# Tuning a minibinder against Stress response regulator protein 1

The target is Stress response regulator protein 1 from Clavispora lusitaniae.

Target sequence: MIVTPVSEVEGEFFKTWSPSMKSTSSNSCNSKNHIDTRDINSFYPSPVEDSEAFIPNNQPYSFLLVDDNEINLRIFRRMLLKLFPNASVRTVQESASVEISHRTLSHYHLIFLDIEMPIVTGTEIASKVRSSRELDQVGLIAVTTKYLCADLELYEKLGFDFTFRKPVEYPTNYILQKIEQVLQTRCGGRV

Starting binder sequence: SMEELRREKRGFGGMTPEQLEELMRRFVDAYEELVRRRGPRAPFEEFMRDNAELFRLFYRRKEEARQ

All structures and binding effects here are computed with a model, not measured.

1. Problem: What does Glu21→Phe/Val28→Trp/Arg56→His do to the starting binder? Solution: It is predicted to bind far more weakly. Originally, binder Glu21 and Val28 in helix 2 lie against target Ile71, Arg74 and Ile75, while Arg56 in helix 3 forms a salt bridge with target Glu169. Crowding or the lost charge pair may be responsible, but the new pose is too uncertain to tell.

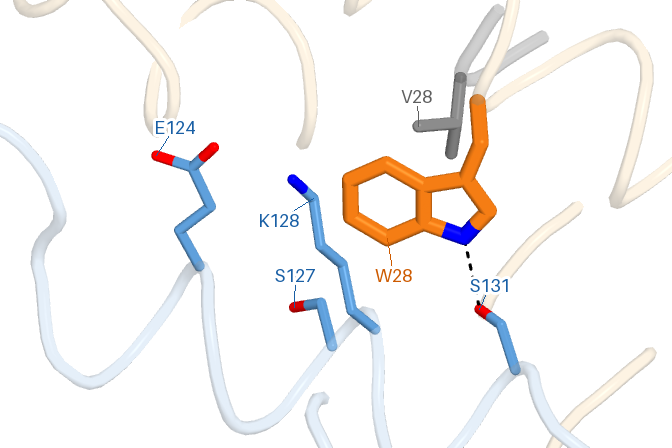
Binder Val28→Trp, with the old side chain gray, the new one orange, and target Glu124, Ser127, Lys128 and Ser131 blue. Dashes in these pictures mark polar contacts in a single prediction; the description keeps to bonds found in a majority of the models.

2. Problem: How does Val28→Gln/Glu45→Ser/Arg56→Tyr fare? Solution: The calculation strongly disfavors it. Binder Val28 and Arg56 are replaced again, along with Glu45 in helix 3, which hydrogen-bonds to target Thr172. Serine may be too short for that bond, though no reliable pose emerges.

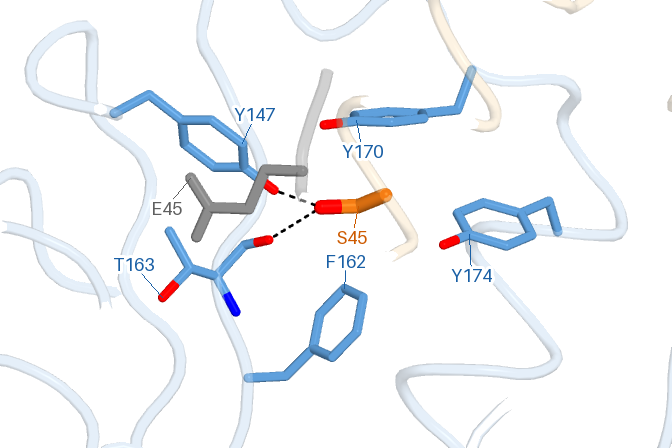
Binder Glu45→Ser with target Tyr147, Phe162, Tyr170 and Tyr174.

3. Problem: What about Ala52→Glu alone? Solution: The variant is predicted to bind more weakly. Binder Ala52 in helix 3 rests against target Glu169, so glutamate plausibly brings both crowding and charge repulsion. The variant's own placement is uncertain.

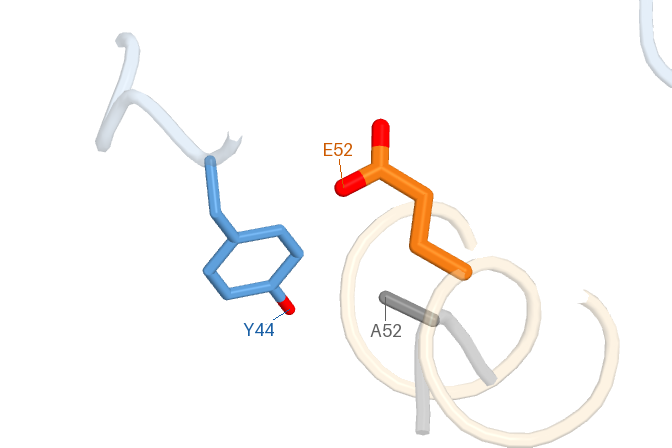
Binder Ala52→Glu with target Tyr44.

4. Problem: What follows from Met48→Phe? Solution: Predicted binding is about the same, and the starting design remains the current lead. Although the binder shifts, either hydrophobic side chain at this helix 3 position meets target Ile75.

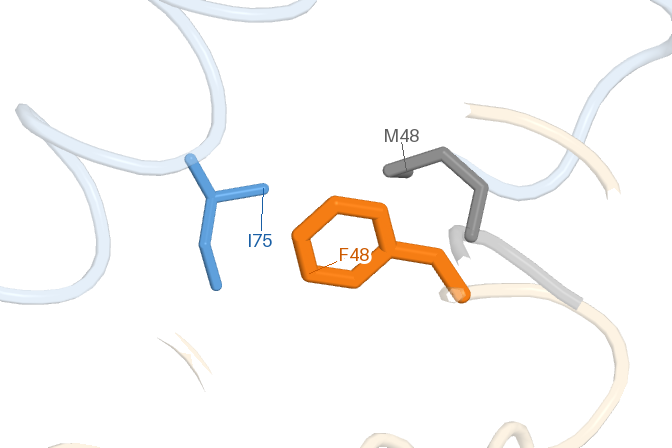
Binder Met48→Phe with target Ile75.

5. Problem: How does Phe55→Tyr compare? Solution: It is predicted to bind far more tightly and becomes the current lead. In helix 3, binder Phe55 touches target Ile75, whereas Tyr55 lies against the target's loop residues Thr145, Lys166 and Pro167. A ring with a hydroxyl may suit this more polar patch. The binder also shifts, bringing its Met48 to target Met79 and its Pro40 backbone to target Lys82, while its Tyr59 loses a hydrogen bond to target Asn72.

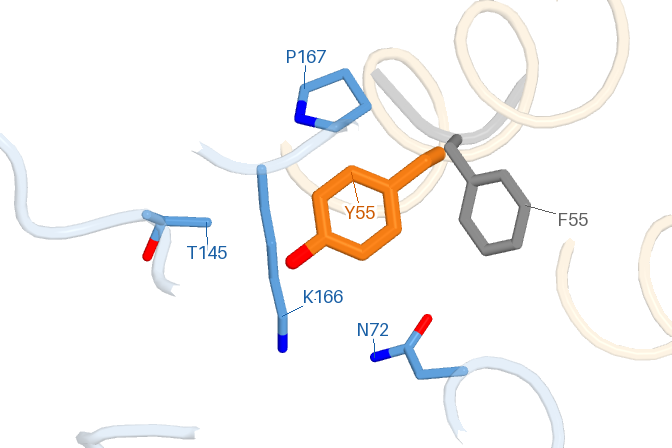
Binder Phe55→Tyr with target Asn72, Thr145, Lys166 and Pro167.

6. Problem: What is the effect of Arg6→Tyr/Glu21→Tyr/Glu46→Ile? Solution: The set is computed to be unfavorable. Binder Tyr21 keeps its predecessor's contacts with target Asn69 and Ile71. Two previously unengaged binder positions find partners, Tyr6 at target Ser20 and Met21, and Ile46 around target Phe43 and Tyr44. However, the shifted binder loses salt bridges to target Glu70 and Arg78, which may outweigh those gains.

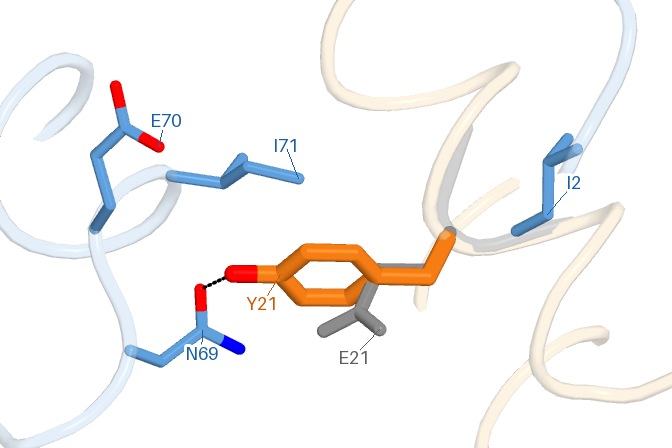
Binder Glu21→Tyr with target Ile2, Asn69, Glu70 and Ile71.

7. Problem: What happens with Arg38→Tyr/Ala42→Val/Asn51→Phe? Solution: The calculation finds little difference, so the current lead stays. Binder Phe51 extends the contact with target Ile75 to Ile71, binder Tyr38 reaches target Ile40, and the binder's Val42 backbone bonds to target Lys82. Meanwhile binder Glu21 and Met24 leave target Ile71, possibly cancelling the gains.

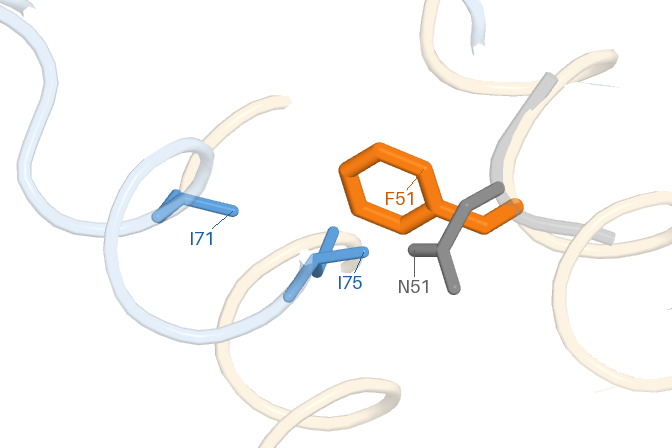
Binder Asn51→Phe with target Ile71 and Ile75.

8. Problem: Where does Arg38→Tyr/Arg41→Gly/Phe44→Trp land? Solution: It is disfavored by the calculation. Binder Trp44 keeps the old ring's contacts with target Met79 and Lys82 and adds Ile75. Binder Tyr38 now meets target Pro19, and the binder's Gly41 backbone bonds to target Lys22. The pose is different, and these added contacts do not explain the decline.

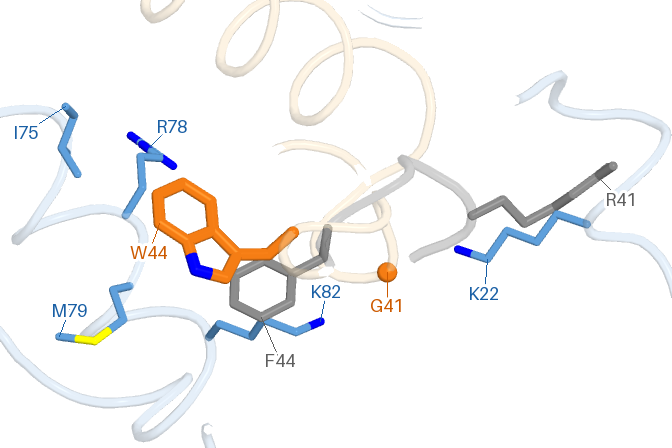
Binder Phe44→Trp/Arg41→Gly with target Lys22, Ile75, Met79 and Lys82.

9. Problem: What does Glu3→Arg/Met24→Phe/Asp29→Glu bring? Solution: This variant is predicted to bind much more weakly. Binder position 3 stays unengaged, and position 24 still touches target Ile71. But where binder Asp29 forms a salt bridge with target Arg74, the longer glutamate only grazes it, and bridges to target Glu70 and Arg78 also disappear. Charge placement may matter here, though no substitution is isolated.

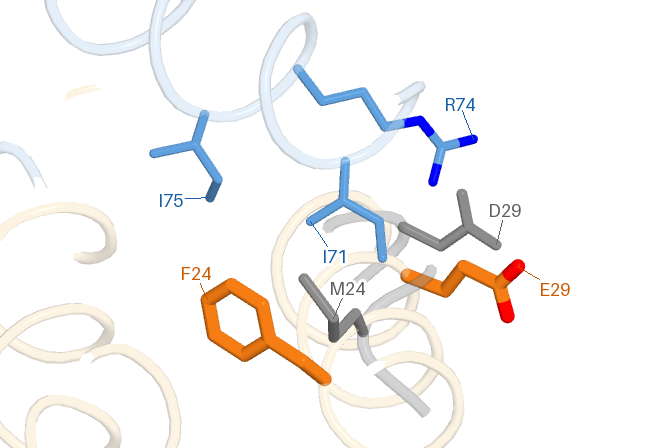
Binder Met24→Phe/Asp29→Glu with target Ile71, Arg74 and Ile75.

10. Problem: How does Glu3→Ala/Arg38→Tyr/Asn51→Phe fare? Solution: It is slightly favored by the calculation and becomes the current lead. In a different pose, binder Phe51 covers target Ile71 and Ile75, where asparagine reaches only Ile75. Binder Ala3 has no steady partner, and Tyr38 merely brushes target Tyr44. The ring plausibly suits the two isoleucines, but it cannot take sole credit, and it also appears in the neutral variant 7.

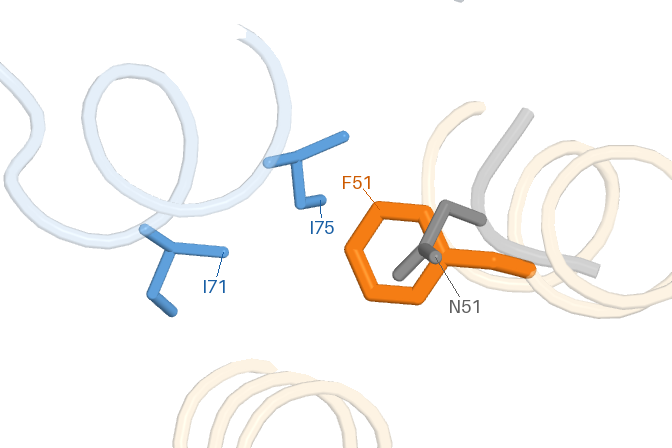
Binder Asn51→Phe with target Ile71 and Ile75.

11. Problem: What about Glu22→Tyr? Solution: The substitution is computed to be roughly neutral and is not kept. Neither side chain at this helix 2 position holds a target contact. The binder's N-terminus moves against target Asp39 and Ile40 without evident benefit.

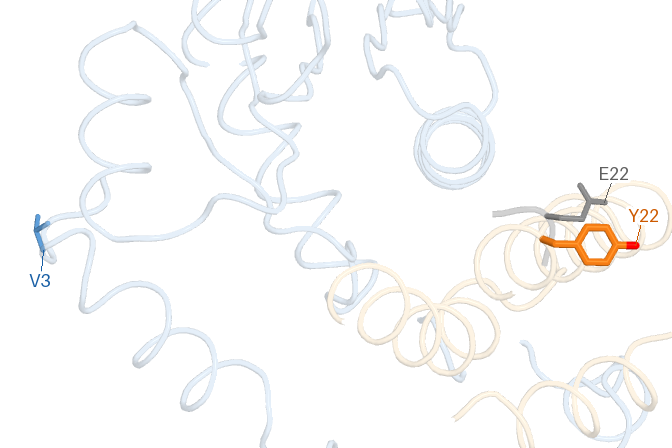
Binder Glu22→Tyr with target Val3.

12. Problem: What comes of Glu8→Ser/Pro40→Asn/Pro43→Ser/Phe44→Trp? Solution: Predicted binding hardly changes, leaving the current lead in place. Binder Ser8 gains target Phe13, and binder Trp44 adds target Thr172. In the binder's loop, position 43 gives up only faint contacts, and position 40 keeps its backbone bond to target Lys82. Losing the salt bridge from binder Glu32 to target Arg78 may offset the additions.

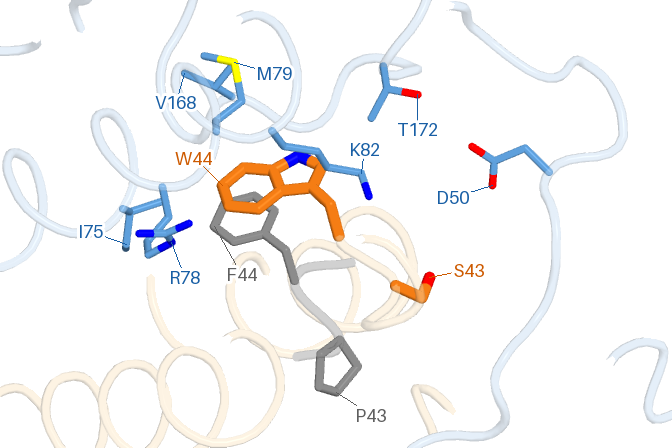
Binder Phe44→Trp/Pro43→Ser with target Ile75, Met79, Lys82 and Thr172.

13. Problem: How does Ala30→Ser/Glu45→Lys/Glu53→His compare? Solution: The calculation disfavors it. Binder Glu45 hydrogen-bonds to the side chain and backbone of target Thr172, despite lying near the like-charged target Glu52. Lysine loses those bonds and scarcely reaches that acid. This may cost more than is gained by binder Ser30 meeting target Phe14 and Trp17, and binder His53 meeting target Ile2.

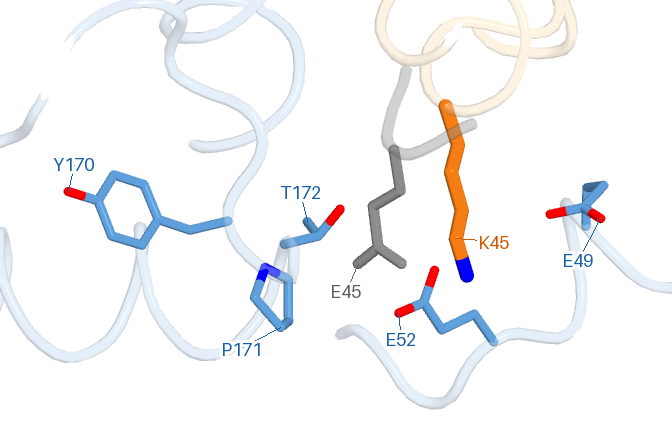
Binder Glu45→Lys with target Glu49, Glu52, Pro171 and Thr172.

14. Problem: What happens with Phe12→Ser/Tyr38→His/Pro43→Ala/Glu53→Arg? Solution: It is predicted to bind more weakly. The old residues have little or no target contact, while binder His38 finds target Pro47, Ala43 finds target Ser20, and Arg53 finds target Ser7, Glu10 and Phe13. The cost may lie in the accompanying shift, which breaks contacts with target Ile71, Arg78 and Lys82.

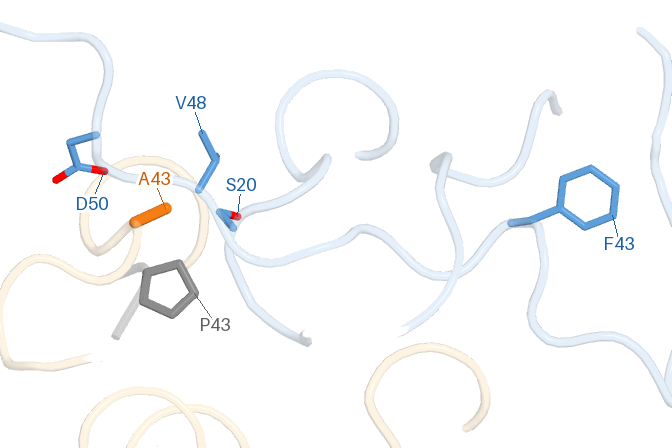
Binder Pro43→Ala with target Ser20, Phe43, Val48 and Asp50.

15. Problem: What is the effect of Glu45→Tyr/Phe47→Met/Phe51→Val? Solution: These helix 3 substitutions are computed to be highly unfavorable together. In a different pose, binder position 45 leaves target Thr172 for Pro47, Asp50, Ser51 and Lys82. Binder position 47 trades target Ile75 for Arg78, and the smaller Val51 loses target Ile71. Both the missing Thr172 bonds and the thinner hydrophobic cover could contribute.

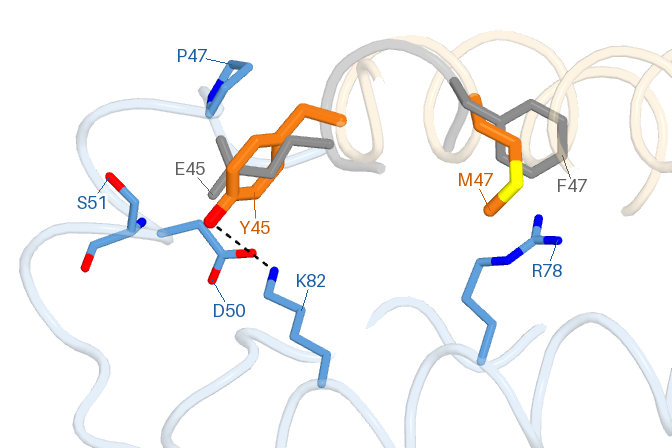
Binder Glu45→Tyr/Phe47→Met with target Pro47, Asp50, Ser51, Arg78 and Lys82.

16. Problem: Where does Glu22→Leu/Tyr38→Phe/Ala42→Asp land? Solution: The variant is predicted to bind far more weakly. Of the replaced binder residues, only Ala42 has a firm contact, a backbone hydrogen bond to target Lys82. Aspartate might disturb that binder loop, but without a dependable pose the cause stays open.

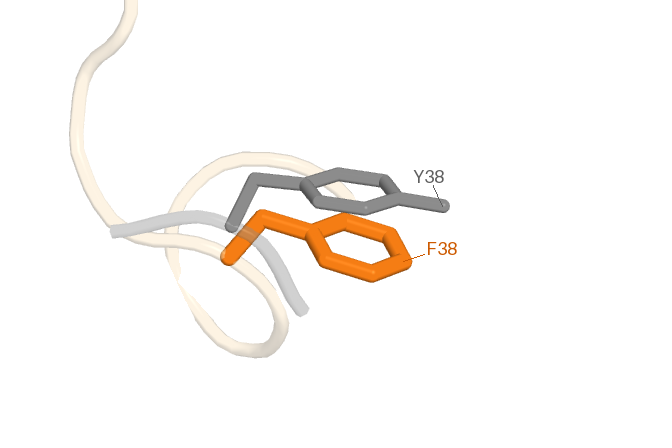
Binder Tyr38→Phe, with no target residue close enough to draw.

17. Problem: What follows from Glu22→Val/Arg37→Lys/Glu46→Leu? Solution: Modelled binding is essentially unchanged, and the current lead stays. Binder position 22 remains unengaged. Replacing glancing contacts, binder Lys37 forms a salt bridge with target Asp39, and binder Leu46 rests against target Tyr44 and Glu49. These additions bring no net predicted gain.

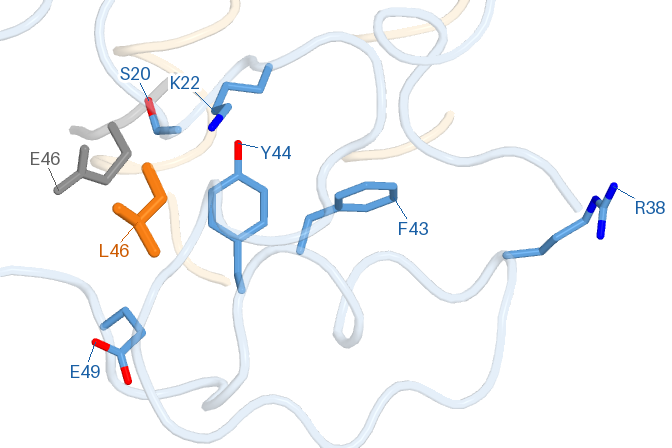
Binder Glu46→Leu with target Ser20, Phe43, Tyr44 and Glu49.

18. Problem: What does Arg41→Gly/Phe44→Trp/Glu53→Arg/Tyr59→Glu bring? Solution: It is predicted to bind slightly more tightly and becomes the current lead. Binder Trp44 retains target Ile75, Met79 and Lys82, while binder Glu59 reaches target Thr145 where the tyrosine has no steady partner. Binder Gly41 and Arg53 make little or no contact. A shift brings binder Phe12 and Phe27 onto target Val9, Phe13 and Phe14, and that hydrophobic packing may help. Gly41 and Trp44 also occur in the disfavored variant 8, so the gain belongs to the combination.

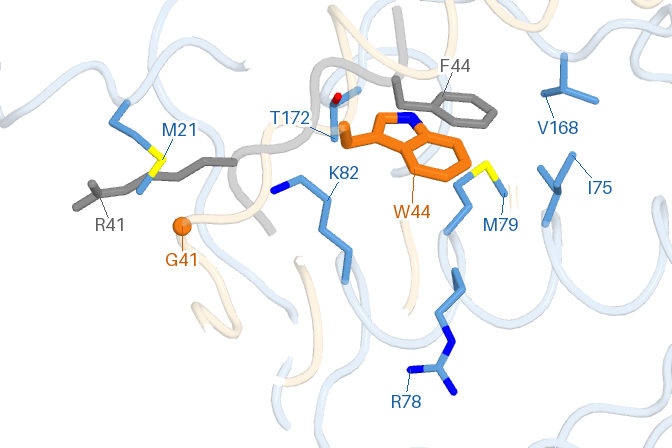
Binder Phe44→Trp/Arg41→Gly with target Met21, Ile75, Met79 and Lys82.

The best design overall carries Glu3→Ala/Arg38→Tyr/Arg41→Gly/Phe44→Trp/Asn51→Phe/Glu53→Arg/Phe55→Tyr/Tyr59→Glu. It is predicted to bind far more tightly than the start, with a confidently modelled interface.

Final binder sequence: SMAELRREKRGFGGMTPEQLEELMRRFVDAYEELVRRYGPGAPWEEFMRDFARLYRLFERRKEEARQ

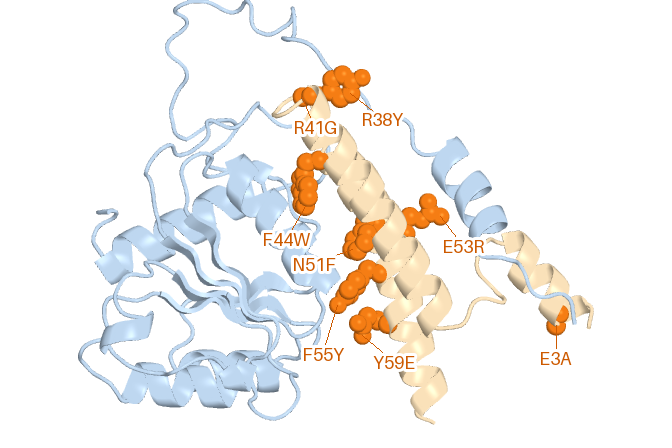
The whole final complex, with the target pale blue, the binder pale orange and the side chains that differ from the start as orange spheres.

So what does this target want? The predictions favor hydrophobic cover over the target helix bearing Ile71, Ile75 and Met79, supplied by binder Met24 and Val28 and aromatic rings at positions 44, 47 and 51. The clearest single preference is tyrosine at binder position 55, against target Thr145, Lys166 and Pro167. In the final model, binder Phe12, Phe27, Tyr31 and Leu34 also cover a patch formed by target Val9, Phe13, Phe14 and Trp17, though no variant isolates its value.

Around that core, the calculation favors designs with well-placed charges: binder Arg25 opposite target Glu70, binder Asp29 and Glu32 at target Arg74 and Arg78, and binder Arg56 opposite target Glu169. Binder Glu45 adds a hydrogen bond to target Thr172. Every variant replacing binder Val28, Asp29, Glu45 or Arg56 is disfavored, although always alongside other substitutions.

The predictions argue for keeping alanine at binder position 52 rather than placing an acid beside target Glu169. They also argue against trading established salt bridges and core packing for scattered new contacts, particularly along target Asp39 to Ser51, where added contacts repeatedly accompany unchanged or weaker predicted binding.